# Substitutions in an antibody Fv against a helix-turn-helix protein

The target is a helix-turn-helix domain protein from Actinomycetes.

Target sequence: MDTRITPAVVPERHLYRIPEAIRLLSMSRSVIYEQIRAGRLATVKQGRTRLVPAIAINQYVELLMSESGGSYGEAA

Starting Fv, with heavy (HC) and light (LC) chains each numbered sequentially: VH: QVQLVQSGAEVKKPGASVKVSCKASGYTYHDPHDSWVRQAPGQGLEWMGWILRDFDVHSYNQKLQGRVTMTTDTSTSTAYMELRSLRSDDTAVYYCARSSLSASDSREYWGQGTLVTVSS VL: DIVMTQSPDSLAVSLGERATINCKSSQSIISIPPWNELITWYQQKPGQPPKLLIYWNTKRASGVPDRFSGSGSGTDFTLTISSLQAEDVAVYYCQSQENMKVTFGQGTKLEIK

All structures and effects on binding described here were computed, and none has been tested experimentally.

## 1. HC His33Phe and HC Trp50Lys

This mutant ranked far lower than the starting design. HC His33 in CDR-H1 and HC Trp50 in CDR-H2 had both rested against target Arg37, and the mutant could not be placed reliably. Lysine may have been repelled by that arginine, although the two substitutions were not separated.

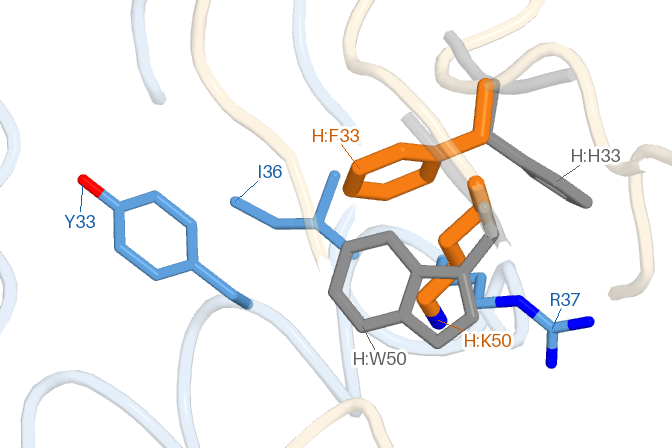
HC His33Phe and HC Trp50Lys near target Tyr33, Ile36 and Arg37, with old side chains gray, new ones orange and target residues blue. These views use one predicted model apiece and draw its polar contacts as dashes; only those that persist from model to model count as bonds in the text.

## 2. HC Asp31Asn and LC Ile32Ser

The calculation strongly disfavored this pair. HC Asp31 in CDR-H1 had grazed target Arg50, while LC Ile32 in CDR-L1 lay against target Val31. No dependable pose emerged, perhaps because a complementary charge and a hydrophobic contact were removed together.

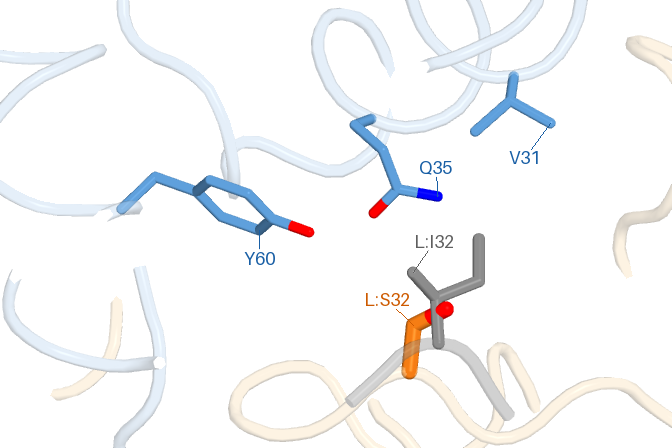
LC Ile32Ser overlaid on the earlier pose, with target Val31, Gln35 and Tyr60.

## 3. HC Leu52Val and LC Asn36Gly

These substitutions were predicted to impair binding severely. HC Leu52 in CDR-H2 had contacted target Tyr33 and Arg37, and LC Asn36 in CDR-L1 had just reached target Arg40. The new arrangement was uncertain, but valine may be too short here, and glycine may loosen its loop.

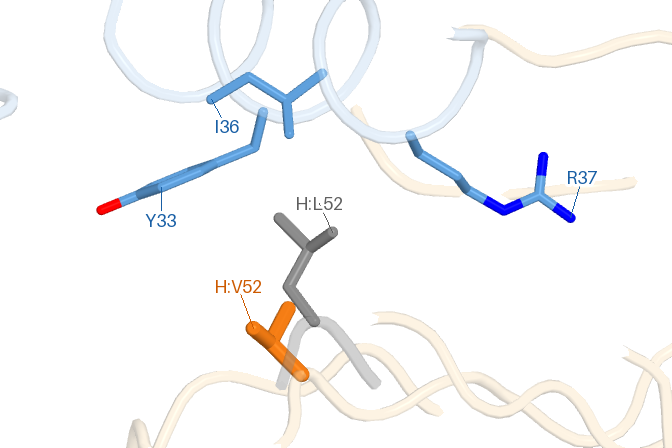
HC Leu52Val overlaid on the earlier pose, with target Tyr33, Ile36 and Arg37.

## 4. HC Phe55Met and LC Pro34Ser

The pair was predicted to be highly damaging. HC Phe55 in CDR-H2 had nestled among target Ile18, Tyr33, Ile36, Thr43 and Arg50, while LC Pro34 in CDR-L1 met target Leu64. Both replacements add flexibility, which might explain why no clear pose was found.

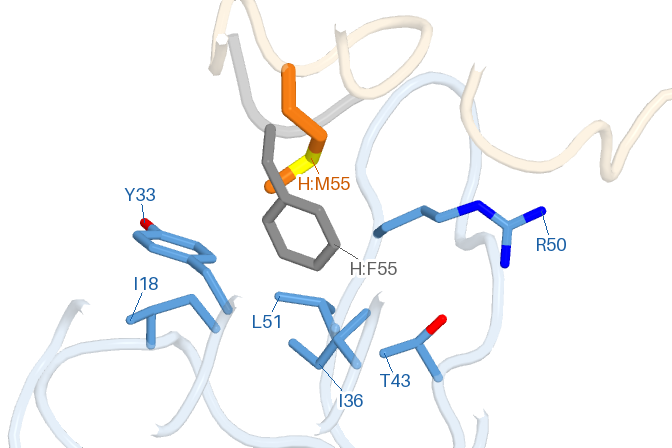
HC Phe55Met overlaid on the earlier pose, with target Ile18, Tyr33, Ile36 and Arg50.

## 5. HC His33Thr and LC Glu37Arg

This mutant ranked far below the start. HC His33 had leaned on target Arg37, and LC Glu37 in CDR-L1 had brushed target Arg40. The new contacts were unresolved; threonine's shorter reach and the charge reversal near an arginine are both possible causes.

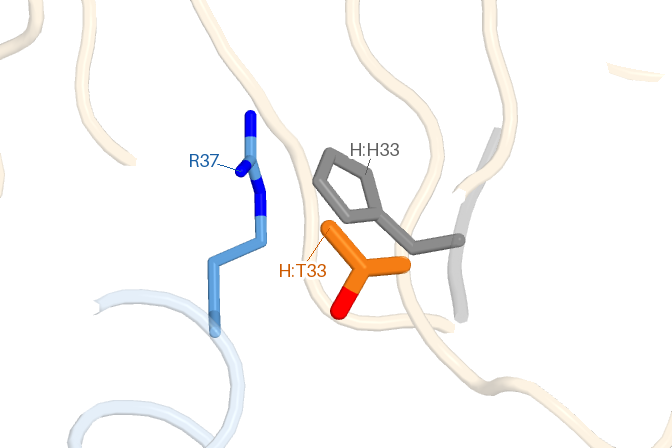
HC His33Thr beside target Arg37.

## 6. HC Asp54Ala and LC Gln97Ile

Predicted binding was greatly impaired. HC Asp54 in CDR-H2 had formed salt bridges with target Lys45 and Arg50, and LC Gln97 in CDR-L3 had hydrogen-bonded to target Arg37. Neither nonpolar replacement can supply those bonds, a plausible reason for the lack of a trustworthy pose.

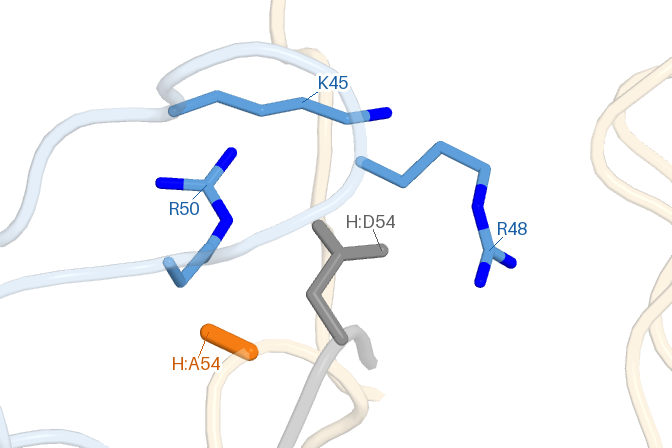
HC Asp54Ala overlaid on the earlier pose, with target Lys45, Arg48 and Arg50.

## 7. HC His33Gln and HC Ala103Tyr

The combination was heavily disfavored by the calculation. It removed the histidine ring beside target Arg37 and enlarged a CDR-H3 residue that had no lasting target contact. The modeled complex was too uncertain to show which mattered.

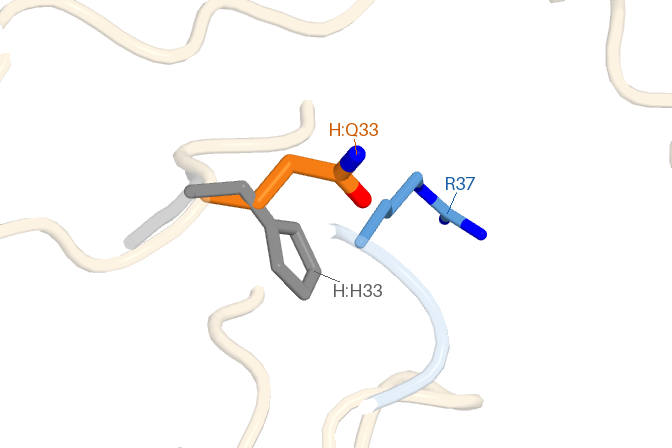
HC His33Gln overlaid on the earlier pose, with target Arg37.

## 8. LC Lys59Gln and LC Gln97His

This mutant ranked lower than the start. LC Lys59 in CDR-L2 had made no persistent contact, whereas LC Gln97 had met target Glu34 and Arg37. Histidine may not reproduce glutamine's hydrogen-bond geometry, though there was no reliable pose to check.

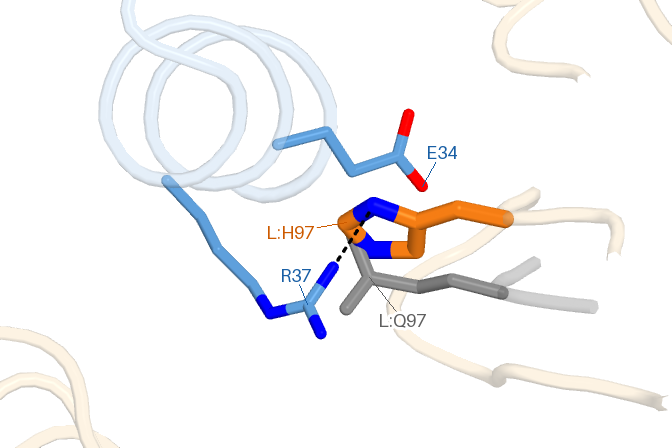
LC Gln97His beside target Glu34 and Arg37.

## 9. LC Leu38Ser and LC Val102Ile

These changes were predicted to be very damaging, leaving the start as the best design so far. LC Leu38 in CDR-L1 had covered target Ala38, and LC Val102 in CDR-L3 had skimmed target Arg37. Serine may have sacrificed a hydrophobic contact, but the mutant's placement was doubtful.

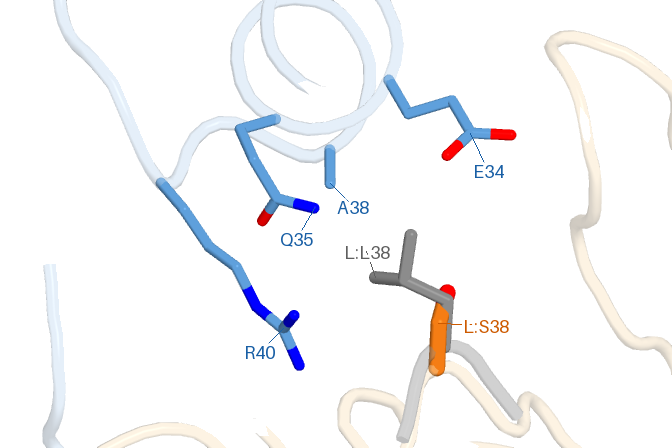
LC Leu38Ser overlaid on the earlier pose, with target Glu34, Gln35, Ala38 and Arg40.

## 10. HC Leu52Phe and HC Phe55Asp

This CDR-H2 pair was predicted to improve binding and was carried forward. HC Phe52 kept leucine's contacts with target Tyr33 and Arg37 and added Ile36 and Arg50. HC Asp55 gave up the old ring's broad packing but formed a hydrogen bond to target Tyr33 and a salt bridge to target Arg50.

The pose shifted: HC Asp54 exchanged target Arg50 for Arg48 as a salt-bridge partner, and HC Asp31 reached target Lys45. The substitutions may have cooperated, with the new ring taking over some packing while aspartate complemented the basic patch.

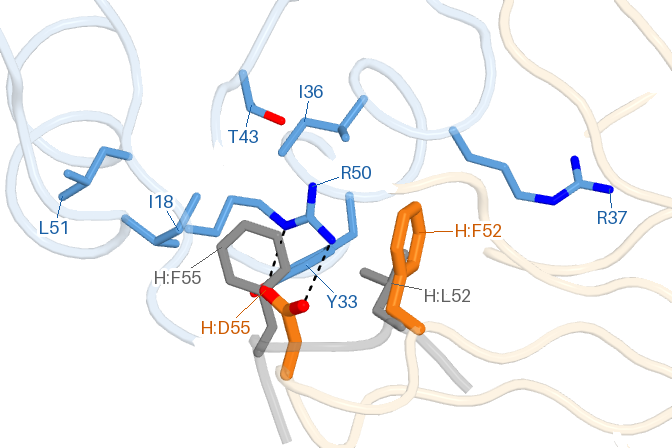
HC Leu52Phe and HC Phe55Asp among target Tyr33, Ile36, Arg37 and Arg50.

## 11. HC Ser102Leu and LC Ile32Arg

The mutant ranked lower than the new best design so far. LC Ile32 no longer had a steady contact, and arginine there gained a salt bridge to target Glu34. HC position 102 in CDR-H3 only grazed target Gly39 with either side chain. These contacts do not explain the decline.

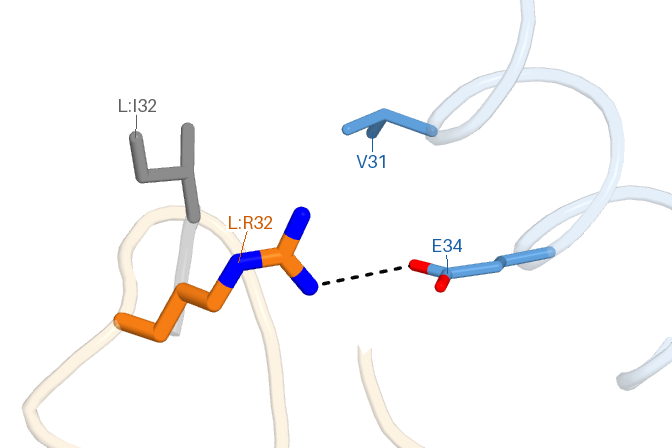
LC Ile32Arg near target Val31 and Glu34.

## 12. HC His33Asn and LC Glu98Tyr

The calculation favored this pair, and both were kept. HC Asn33 stayed against target Arg37 and added a hydrogen bond to it. LC position 98 in CDR-L3 remained at the margin of target Glu34, while LC Asn36 settled against target Arg40. Either the new bond or the removal of a negative charge near target Glu34 could have helped.

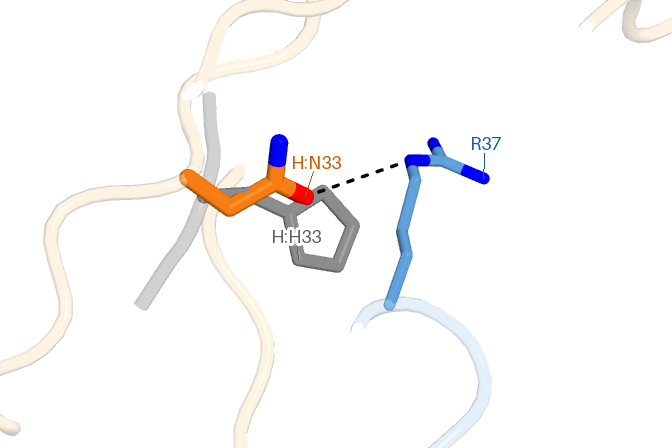
HC His33Asn beside target Arg37.

## 13. HC Phe52Asn and LC Trp35Gln

These substitutions were predicted to impair binding and were dropped. HC Asn52 retained target Tyr33 but lost Ile36, Arg37 and Arg50. The hydrogen bond from HC Asn33 to target Arg37 also disappeared, as did a salt bridge from HC Asp31 to target Arg50, although HC Asp54 regained one there. LC position 35 in CDR-L1 stayed peripheral, near target Glu67, so losing phenylalanine seems the likelier cause.

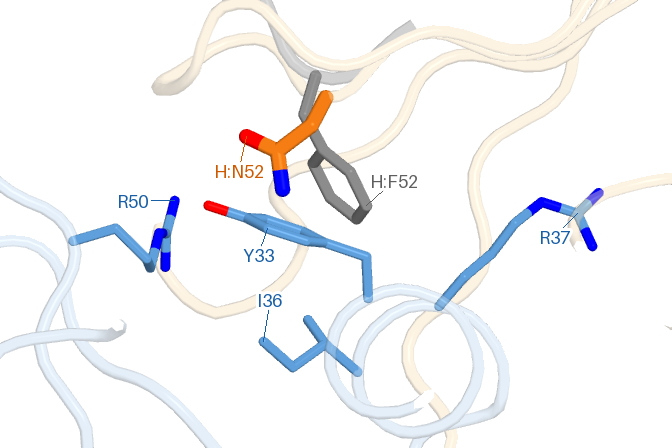
HC Phe52Asn with target Tyr33, Ile36, Arg37 and Arg50.

## 14. LC Trp35Arg and LC Asn36Arg

The two arginines were predicted to be tolerated, ranking about level with the best design so far, and were not adopted. LC Arg35 replaced faint contacts at target Glu67 and Ser68 with packing against Val31 and Gln35 and a hydrogen bond to Tyr60. LC Arg36 reached target Glu67 but surrendered asparagine's hydrogen bond to Gln35 and contact with Arg40. Gains and losses may have canceled.

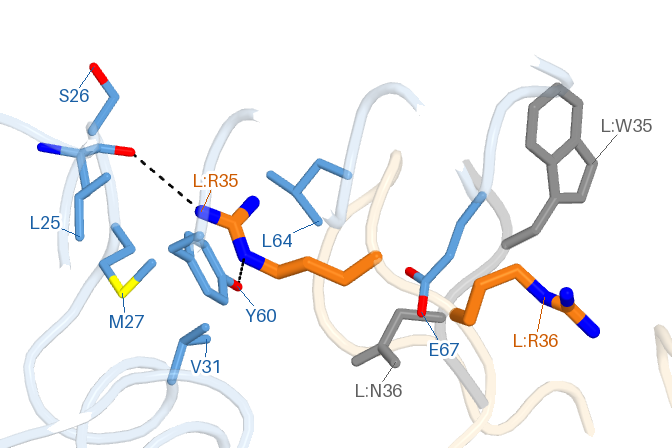
LC Trp35Arg and LC Asn36Arg near target Val31, Tyr60 and Glu67.

## 15. HC Asn33Glu and LC Asn36Arg

This combination was disfavored by the calculation. HC Glu33 traded the hydrogen bond to target Arg37 for a salt bridge, and LC Arg36 again left target Gln35 and Arg40 for Glu67. Burying a charge may have cost more than the bridge returned, or the LC losses may have gone uncompensated without LC Arg35.

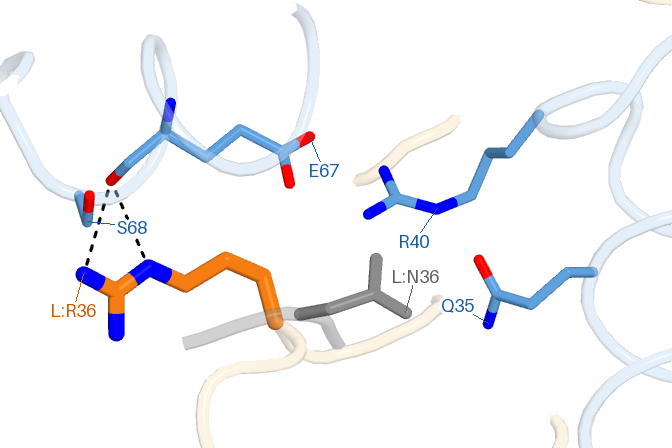
LC Asn36Arg with target Gln35, Arg40, Glu67 and Ser68.

## 16. HC His30Thr and LC Glu37Lys

Predicted to be advantageous, this mutant became the best design so far. LC Glu37 had lacked a stable contact, whereas lysine lay against target Arg40 and Glu67, where its long chain and positive tip may suit the mixed charges. HC position 30 in CDR-H1 still only brushed target Lys45.

Contacts along CDR-L1 also changed. LC Pro34 met target Gln35 and LC Trp35 hydrogen-bonded to target Glu34, while LC Asn36 released target Gln35 and Arg40, and LC Leu38 eased off target Ala38. The benefit may therefore belong to the loop as a whole.

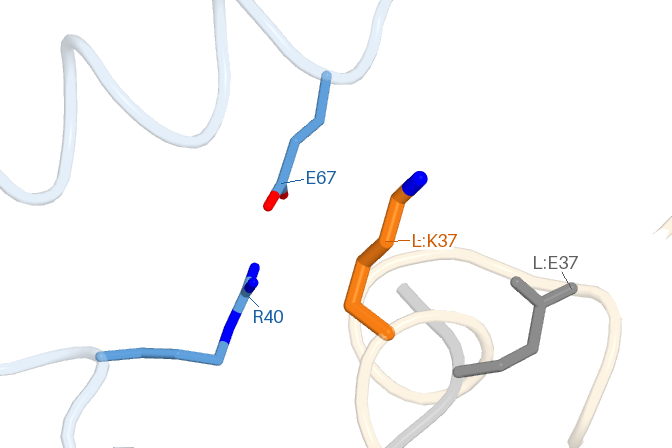
LC Glu37Lys beside target Arg40 and Glu67.

## 17. HC Ser104Gly and HC Ser106Gln

This CDR-H3 mutant ranked lower. Neither serine had consistently touched the target, nor did the glycine. HC Gln106 gained a hydrogen bond to the backbone of target Ala38, but HC Leu101 lost its contact there and HC Asn33 let go of target Arg37. The new bond apparently did not repay that disruption.

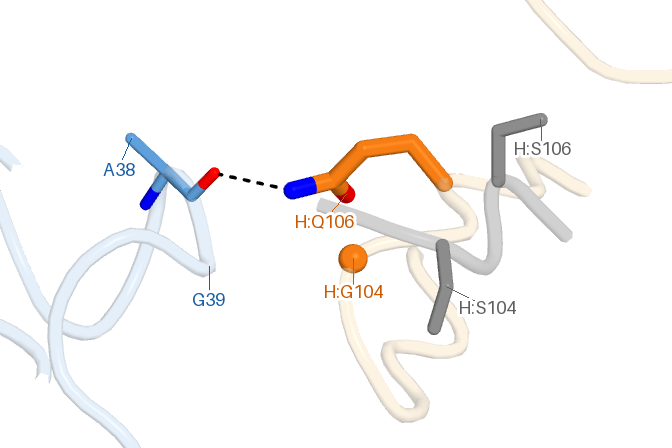
HC Ser104Gly and HC Ser106Gln with target Ala38 and Gly39.

## 18. HC Phe52Asp and LC Leu38Phe

The calculation predicted severely impaired binding. The Fv adopted a different pose, with HC Asp52 leaving the patch around target Tyr33 and Arg37 to meet Pro19 and form a salt bridge with Arg29. LC position 38 went from light contacts around target Ala38 to packing against Leu24, Ile57 and Val61. Removing the HC ring may have undermined the original interface, though the added LC bulk could also have contributed.

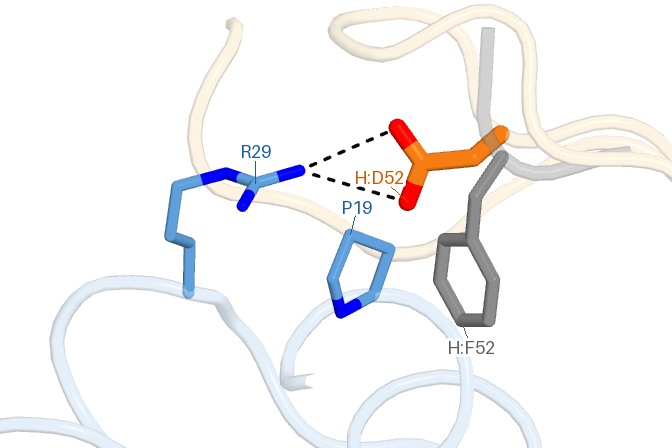
HC Phe52Asp in the new pose with the old binder overlaid, near target Pro19 and Arg29.

## The best design and what the target wants

Mutant 16 was the best overall and ranked far higher than the start. It carried HC His30Thr, His33Asn, Leu52Phe and Phe55Asp, with LC Glu37Lys and Glu98Tyr.

Final sequence: VH: QVQLVQSGAEVKKPGASVKVSCKASGYTYTDPNDSWVRQAPGQGLEWMGWIFRDDDVHSYNQKLQGRVTMTTDTSTSTAYMELRSLRSDDTAVYYCARSSLSASDSREYWGQGTLVTVSS VL: DIVMTQSPDSLAVSLGERATINCKSSQSIISIPPWNKLITWYQQKPGQPPKLLIYWNTKRASGVPDRFSGSGSGTDFTLTISSLQAEDVAVYYCQSQYNMKVTFGQGTKLEIK

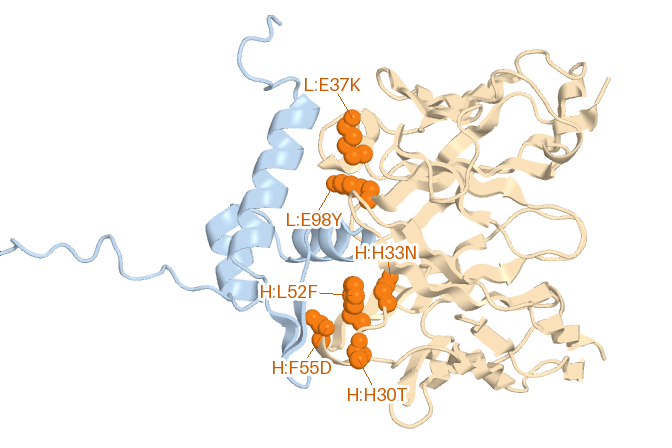
The final complex, with the target pale blue, the binder pale orange and side chains that differ from the start as orange spheres.

The predictions favor surrounding target Arg37 with aromatic rings, HC Trp50 and Phe52, and small neutral hydrogen-bonding partners, HC Asn33 and Ser35. For the basic patch of target Lys45, Arg48 and Arg50, they favor aspartates at HC 31, 54 and 55, the last also bonding to target Tyr33.

In the preferred light chain, LC Trp35 and the backbone of LC Asn99 and Met100 hydrogen-bonded to target Glu34. LC Trp56 bonded to the backbone of target Ala38, and the long side chain of LC Lys37 reached target Arg40 and Glu67.

Because substitutions came in pairs, these individual preferences are inferences. The calculations argue against small or polar residues at HC 52, removing the acids facing the basic patch, and placing a positive charge beside target Arg37. An extra salt bridge or hydrogen bond did not ensure a higher rank, and every favored mutant preserved the packing around target Arg37.